Mutating a nanobody against a bacterial CheW-like protein

Target, a CheW-like protein: MAEQCQMHENLSEILQTVKQQDQQEQIIEIEEKFIQLVIILLAEHYYAFYGSAIKEIVTVPEIAYVPGMPDYILGVIYIRGDIESVLDLRRILKLPQNVMTKRSRIIIGEAAELRSGLLVDSVEDVLEIPEDQISASSAILDEDRAGYIRGESSYKGKELIILDIEKIFEKLFGH

Starting nanobody, numbered sequentially along the chain: EVQLVESGGGLVQAGGSLRLSCVASGITLSRHLNAWYRQPPGNERDWVATILNGQIIYADSVKGRFTVSRDNAKNTLYLQMNSLEPEDTATYYCWDHQSKIWGQGTLVTVSS

A model of the two together, with the target as the first chain:
Amino acid sequence: MAEQCQMHENLSEILQTVKQQDQQEQIIEIEEKFIQLVIILLAEHYYAFYGSAIKEIVTVPEIAYVPGMPDYILGVIYIRGDIESVLDLRRILKLPQNVMTKRSRIIIGEAAELRSGLLVDSVEDVLEIPEDQISASSAILDEDRAGYIRGESSYKGKELIILDIEKIFEKLFGH
Amino acid sequence: EVQLVESGGGLVQAGGSLRLSCVASGITLSRHLNAWYRQPPGNERDWVATILNGQIIYADSVKGRFTVSRDNAKNTLYLQMNSLEPEDTATYYCWDHQSKIWGQGTLVTVSS
């Protein structure tokens, strides 16, 4: 049976069709929007980025030191002949420092023509959620993290803080 | 042979401006990490600014006063220095990360 418009058939079928079309119209009128999230770990807590800001995720190669740069820049890496800086996200967010492991990953983010790698403890999941499951931050946030947060949700029954790659890059790379 | 040659240094009064150039030969600077460093008299070489992927990071001491740019067609890195202070007095060096080559330096002296 066509999902659209047989509205002129008979009244009782029209009423049941209207109920089904109300569900269809609600789907169409709601314009439900899904957001892809990449779930990561930092200092044993869940964070996420919007997938739209991620170009790729790579294993951690040797990071080449560049003398004198700010301490939140670990150094640089080479990806297919291109050089990328690597940001220490734990230091940027004022989290406890730790050593890299085999689970560590570098997420290459790009937003508003800014690009850099972000070192994370691990990548846990990639999923899509409805945009209405992302709430504005209601938690008491310290000054060091508040400017980087896009919103909050939950993951595996725990708090999930969604970071804004564009805000991170804008605060670090330009005016 | 890979070479970086700085120029544009000189004597300038406090509050003045200078533009330094670093011309590269034997390598192409586009897509490279390039940086400016400076060595004040009697002191260690300090980082000034880095350009990577068109993005620039400045040392706090020069932010807002210095501007880095690169002209890939001329294979030249620039440092525009405005609002110069006597503390900016140093020999300025150009650096290319990929080749590990320093320039010879150009002296900037800022008088009060």

All structures and binding outcomes here are computed predictions, not measurements.

What do R31->K in the nanobody's CDR1 and Q55->N in CDR2 do?

Result: Predicted affinity increases, and this mutant becomes the incumbent. The shorter N55 keeps the hydrogen bond to the backbone of target R115, while trading packing on L114 and R115 for F173. K31 loses arginine's salt bridge to target D82, so the gain may come from N55, though neither mutation is tested alone.

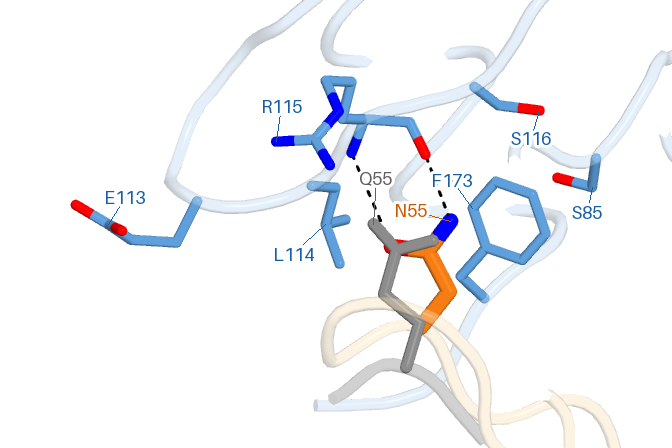
Q55->N near target L114, R115 and F173, with the old side chain gray, the new orange and the target blue. These views use one predicted model apiece and draw its polar contacts as dashes; the text counts only contacts that most of the models share.

How do G54->V and I57->Y, both in CDR2, fare?

Result: The mutant comes out behind in the prediction. V54 rests on target L114, which glycine only grazed. Y57 adds M69 and a hydrogen bond to S85 on the target but leaves P70. Extra contacts do not ensure a better fit, and either larger residue may strain the loop.

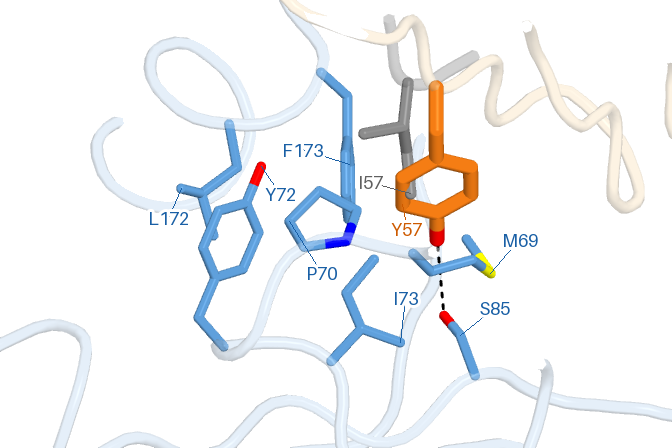
I57->Y among target M69, P70, I73, S85 and F173.

What about T50->I with I56->Y in CDR2?

Result: Predicted affinity decreases. I50 lies against target M69 as threonine did, and Y56 keeps the backbone hydrogen bond to target G174 while also packing there. Nanobody W47 and W95 gain contacts, but L52 loses target E84 and I57 loses target P70, suggesting that the added bulk displaces CDR2.

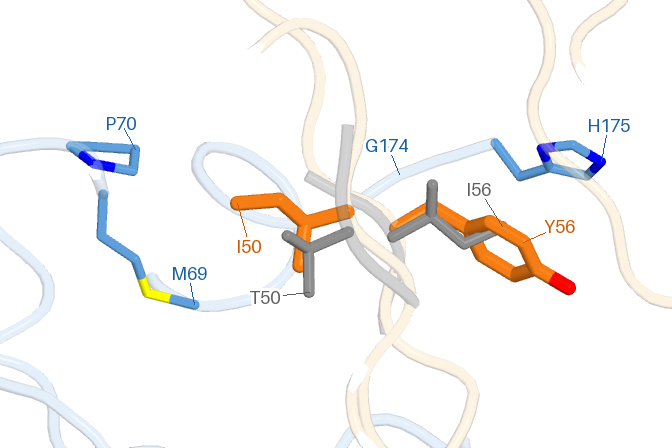
I56->Y and T50->I beside target M69, P70, G174 and H175.

And T50->V with G54->N?

Result: This pair is inferior by the score. V50 preserves threonine's shape and its contact with target M69, and N54 gains packing and a hydrogen bond to the backbone of target E113. The contacts do not explain the decline.

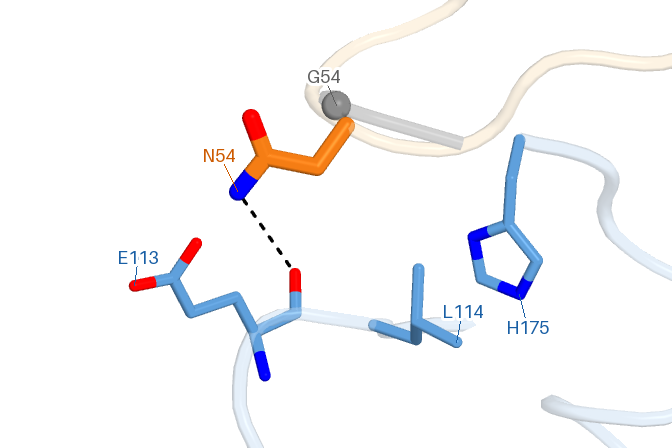
G54->N near target E113, L114 and H175.

What happens with I56->T in CDR2 and H97->F in CDR3?

Result: The mutant comes out ahead in the prediction and takes over as incumbent. H97 touched target V76 and hydrogen-bonded to Y78; F97 gives up that bond but spreads across target A64, V66, V76 and I83. A nonpolar ring suits this hydrophobic patch and plausibly drives the gain. Meanwhile, T56 loses the backbone bond to target G174, and K31 forms a salt bridge with target D82.

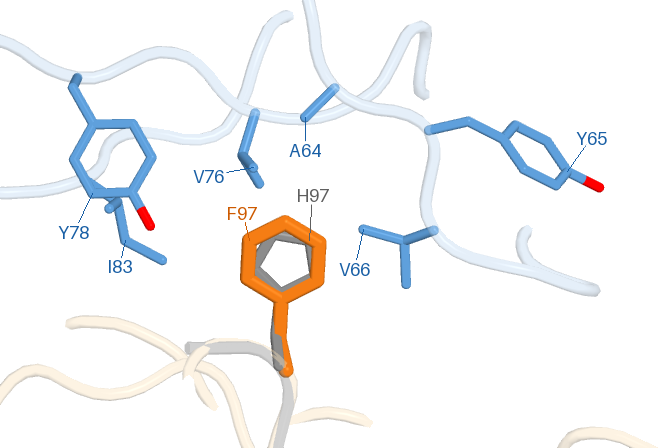
H97->F among target A64, V66, V76, Y78 and I83.

Where do K31->R and F97->V lead?

Result: Predicted affinity decreases sharply. Valine only skims the patch that phenylalanine covered, probably because it is too short. R31 also lacks the salt bridge to target D82, despite keeping the positive charge.

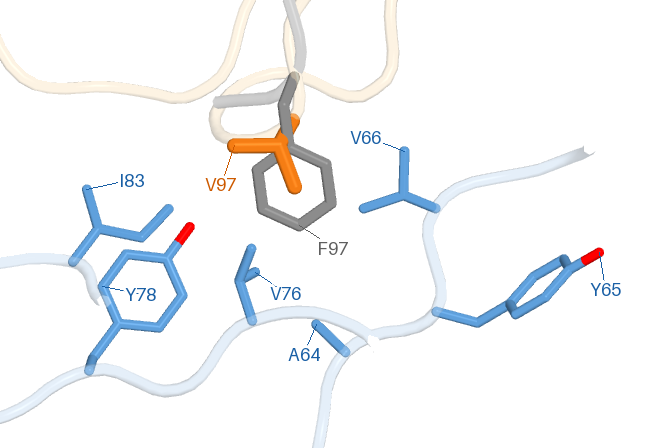
F97->V facing target A64, V66, V76 and I83.

How does the design respond to K31->Y and, in CDR2, L52->Y?

Result: It falls far behind in the prediction. Uncharged Y31 cannot form the salt bridge and finds no stable partner. L52 lay along target strand residues I83, E84 and S85, whereas Y52 reaches only S85, albeit with a hydrogen bond. The ring may be too large to lie as leucine does.

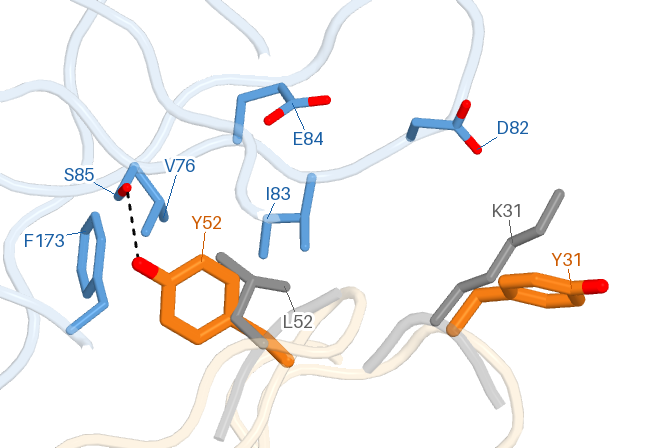
L52->Y and K31->Y near target D82, I83, E84 and S85.

What is the effect of N55->L and Y58->F in CDR2?

Result: Predicted affinity is about unchanged, so the incumbent stays. L55 replaces the hydrogen bond to target R115 with packing on L114 and R115, and still touches F173. F58 loses tyrosine's contact with target H175. Neither lost interaction appears indispensable, though the mutations could offset each other.

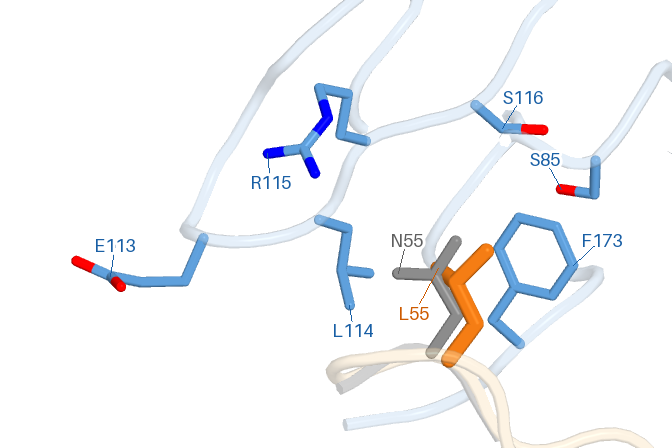
N55->L beside target L114, R115 and F173.

What follows from N34->L in CDR1 and G54->S?

Result: The mutant is superior by the score and is carried forward. S54 settles against target E113, where glycine had no lasting contact. Nanobody T56 gains a backbone hydrogen bond with target F173 and I57 reaches target M69, although N53 loses its bond to target I83. Serine may help seat the loop. Position 34 has no stable target contact either way, so any contribution from leucine is presumably indirect.

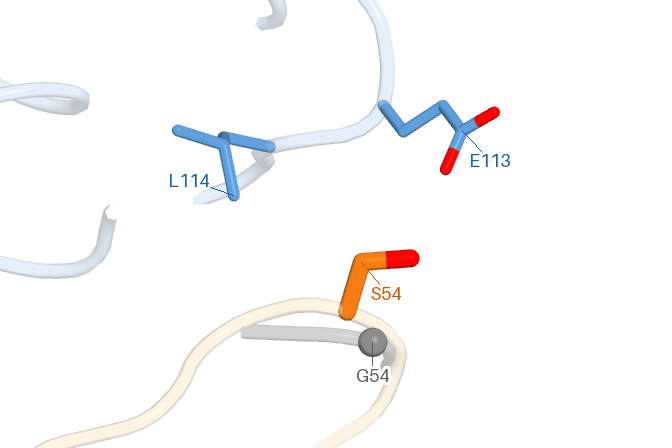
G54->S next to target E113 and L114.

How do N55->S and F97->Y compare with the incumbent?

Result: They are far inferior by the score. Of the hydrophobic patch, Y97 retains only target V66, perhaps because its hydroxyl is costly to bury. S55 stays on target F173 but loses the bond to R115. The salt bridge from K31 to target D82 disappears too.

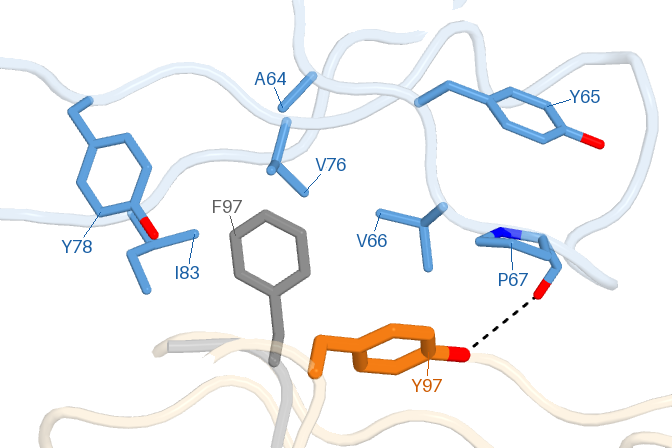
F97->Y near target A64, V66, V76, Y78 and I83.

What if the mutations are L33->V in CDR1 and S54->V?

Result: Predicted affinity decreases steeply. The shorter V33 leaves target V66 for I83, and branched V54 shifts from target E113 to L114 and R115. Nanobody N53 gains hydrogen bonds, but T56 loses its bonds to target F173, suggesting a less favorable seating of CDR2.

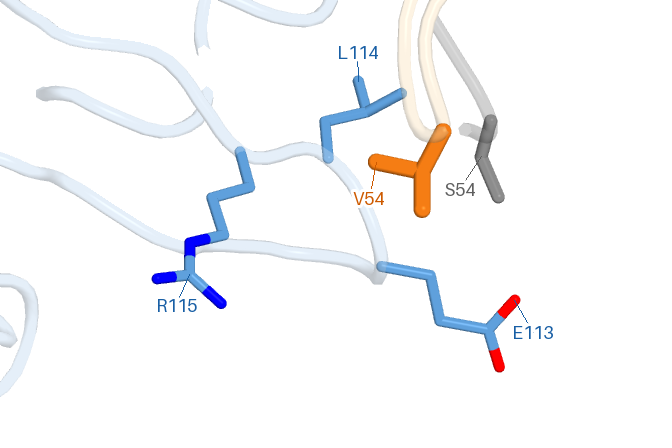
S54->V beside target E113, L114 and R115.

What comes of L52->V together with N55->V?

Result: The prediction puts this mutant well behind. V52 keeps leucine's partners and adds target V76, while V55 exchanges the bond to target R115 for packing on L114. The K31 salt bridge, the S54 contact and the T56 backbone bond all vanish, so the branched side chains may be shifting their neighbors.

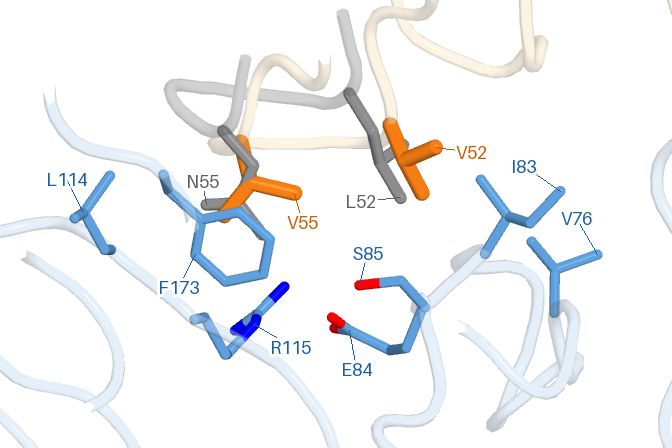
L52->V and N55->V near target V76, I83, S85, L114 and F173.

How about S54->D with Y58->S?

Result: Predicted affinity decreases. D54 puts a negative charge close to target E113, where repulsion is likely, and the small S58 no longer reaches target H175. Nanobody T56 also loses its backbone bond with target F173, and I57 leaves target M69.

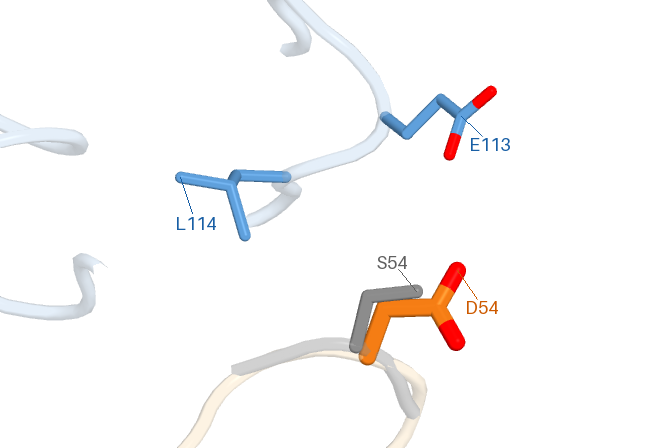
S54->D near target E113 and L114.

What do N55->Q and, in CDR3, Q98->D bring?

Result: The mutant is inferior by the score. Q55 keeps the bond to target R115 but moves from F173 to L114, echoing the starting design. The shorter, charged D98 loses glutamine's packing on target I83. Nanobody H32 makes new contacts, which apparently do not offset these changes or the loosening at S54 and T56.

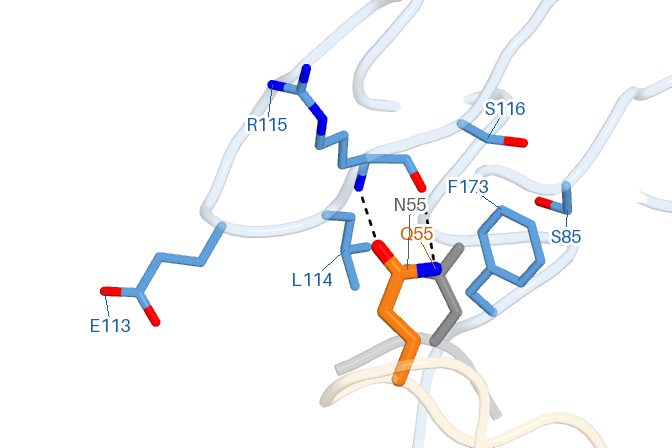
N55->Q near target L114, R115 and F173.

How does N55->R combined with T56->M turn out?

Result: Predicted affinity decreases greatly. N55 and T56 hydrogen-bonded to the target backbone at R115 and F173, respectively. The mutant cannot be placed reliably on the target, so crowding by the two long side chains is only a guess.

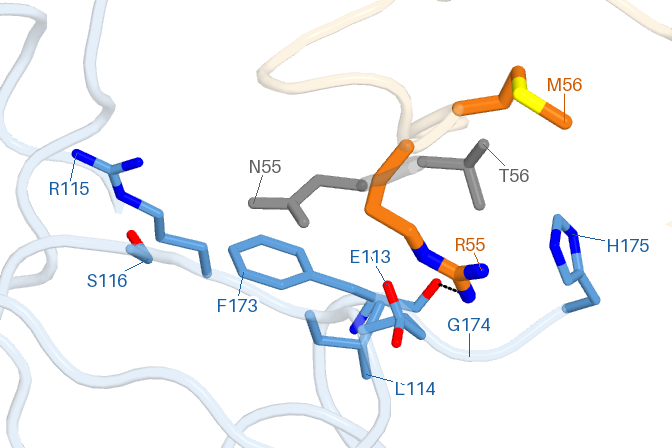
N55->R and T56->M with target R115, F173 and G174.

What does pairing T50->V with S54->N do?

Result: It comes out far behind in the prediction. T50 and S54 touched target M69 and E113, but the new arrangement is too uncertain to read contacts from. V50 with N54 also lost earlier, and which residue is responsible remains unresolved.

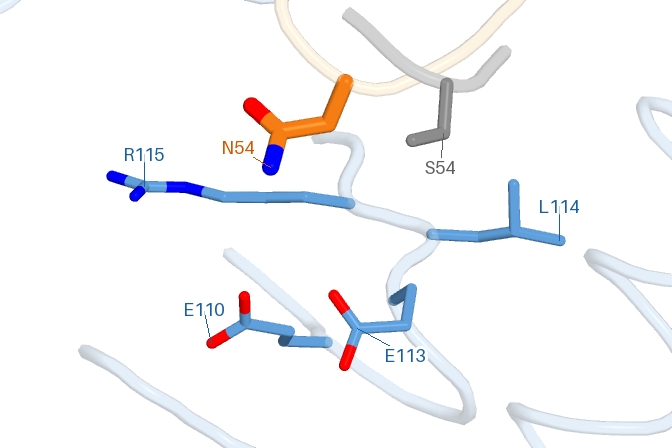
S54->N with target E113, L114 and R115.

And S54->V with Y58->L?

Result: By the score, the mutant is much inferior. V54 only brushes target E113 and L114, and L58 loses target H175. The K31 salt bridge, the T56 backbone bond and F97's contact with target Y78 go as well. Every mutant with a residue larger than serine at 54 trails, suggesting limited room, although each carries a second mutation.

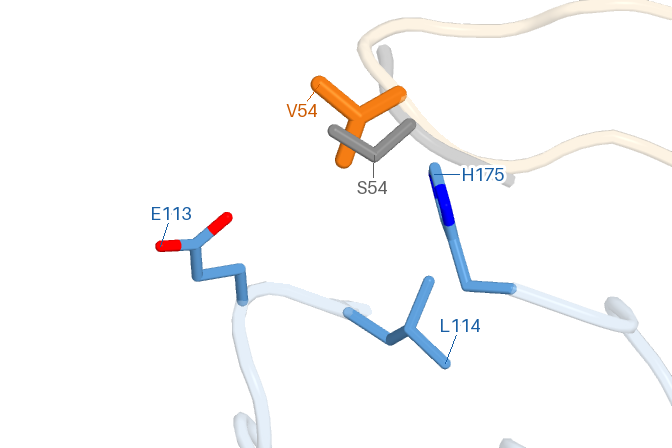
S54->V near target E113, L114 and H175.

The best design overall carries R31->K, N34->L, G54->S, Q55->N, I56->T and H97->F. Its predicted affinity is far above that of the start, and its interface is modelled with confidence.

Final nanobody: EVQLVESGGGLVQAGGSLRLSCVASGITLSKHLLAWYRQPPGNERDWVATILNSNTIYADSVKGRFTVSRDNAKNTLYLQMNSLEPEDTATYYCWDFQSKIWGQGTLVTVSS

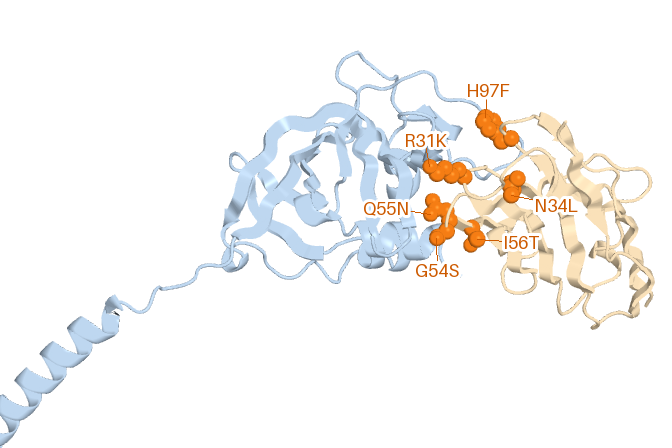
The final complex, target pale blue and nanobody pale orange, with mutated side chains as orange spheres.

What does this target want from a binder? The predictions favor a nonpolar ring, F97, on the target patch of A64, V66, V76, Y78 and I83, with L33 and Q98 alongside. Nanobody Y37, W47, T50, W95 and I57 cover the target loop from P67 to P70, and K31 supplies a positive charge for target D82.

In CDR2, they favor leucine at 52 along target I83 to S85, a small uncharged serine at 54 by target E113, and threonine at 56 bonding to the backbone of target F173. Position 55 suits asparagine, with leucine apparently tolerated, and an aromatic ring seems preferable at 58.

They disfavor valine or tyrosine at 97 and 52, bulk or negative charge at 54, long or bulky residues at 56, and replacing T50 with valine or isoleucine. Because mutations always come in pairs, these preferences at single positions remain inferences.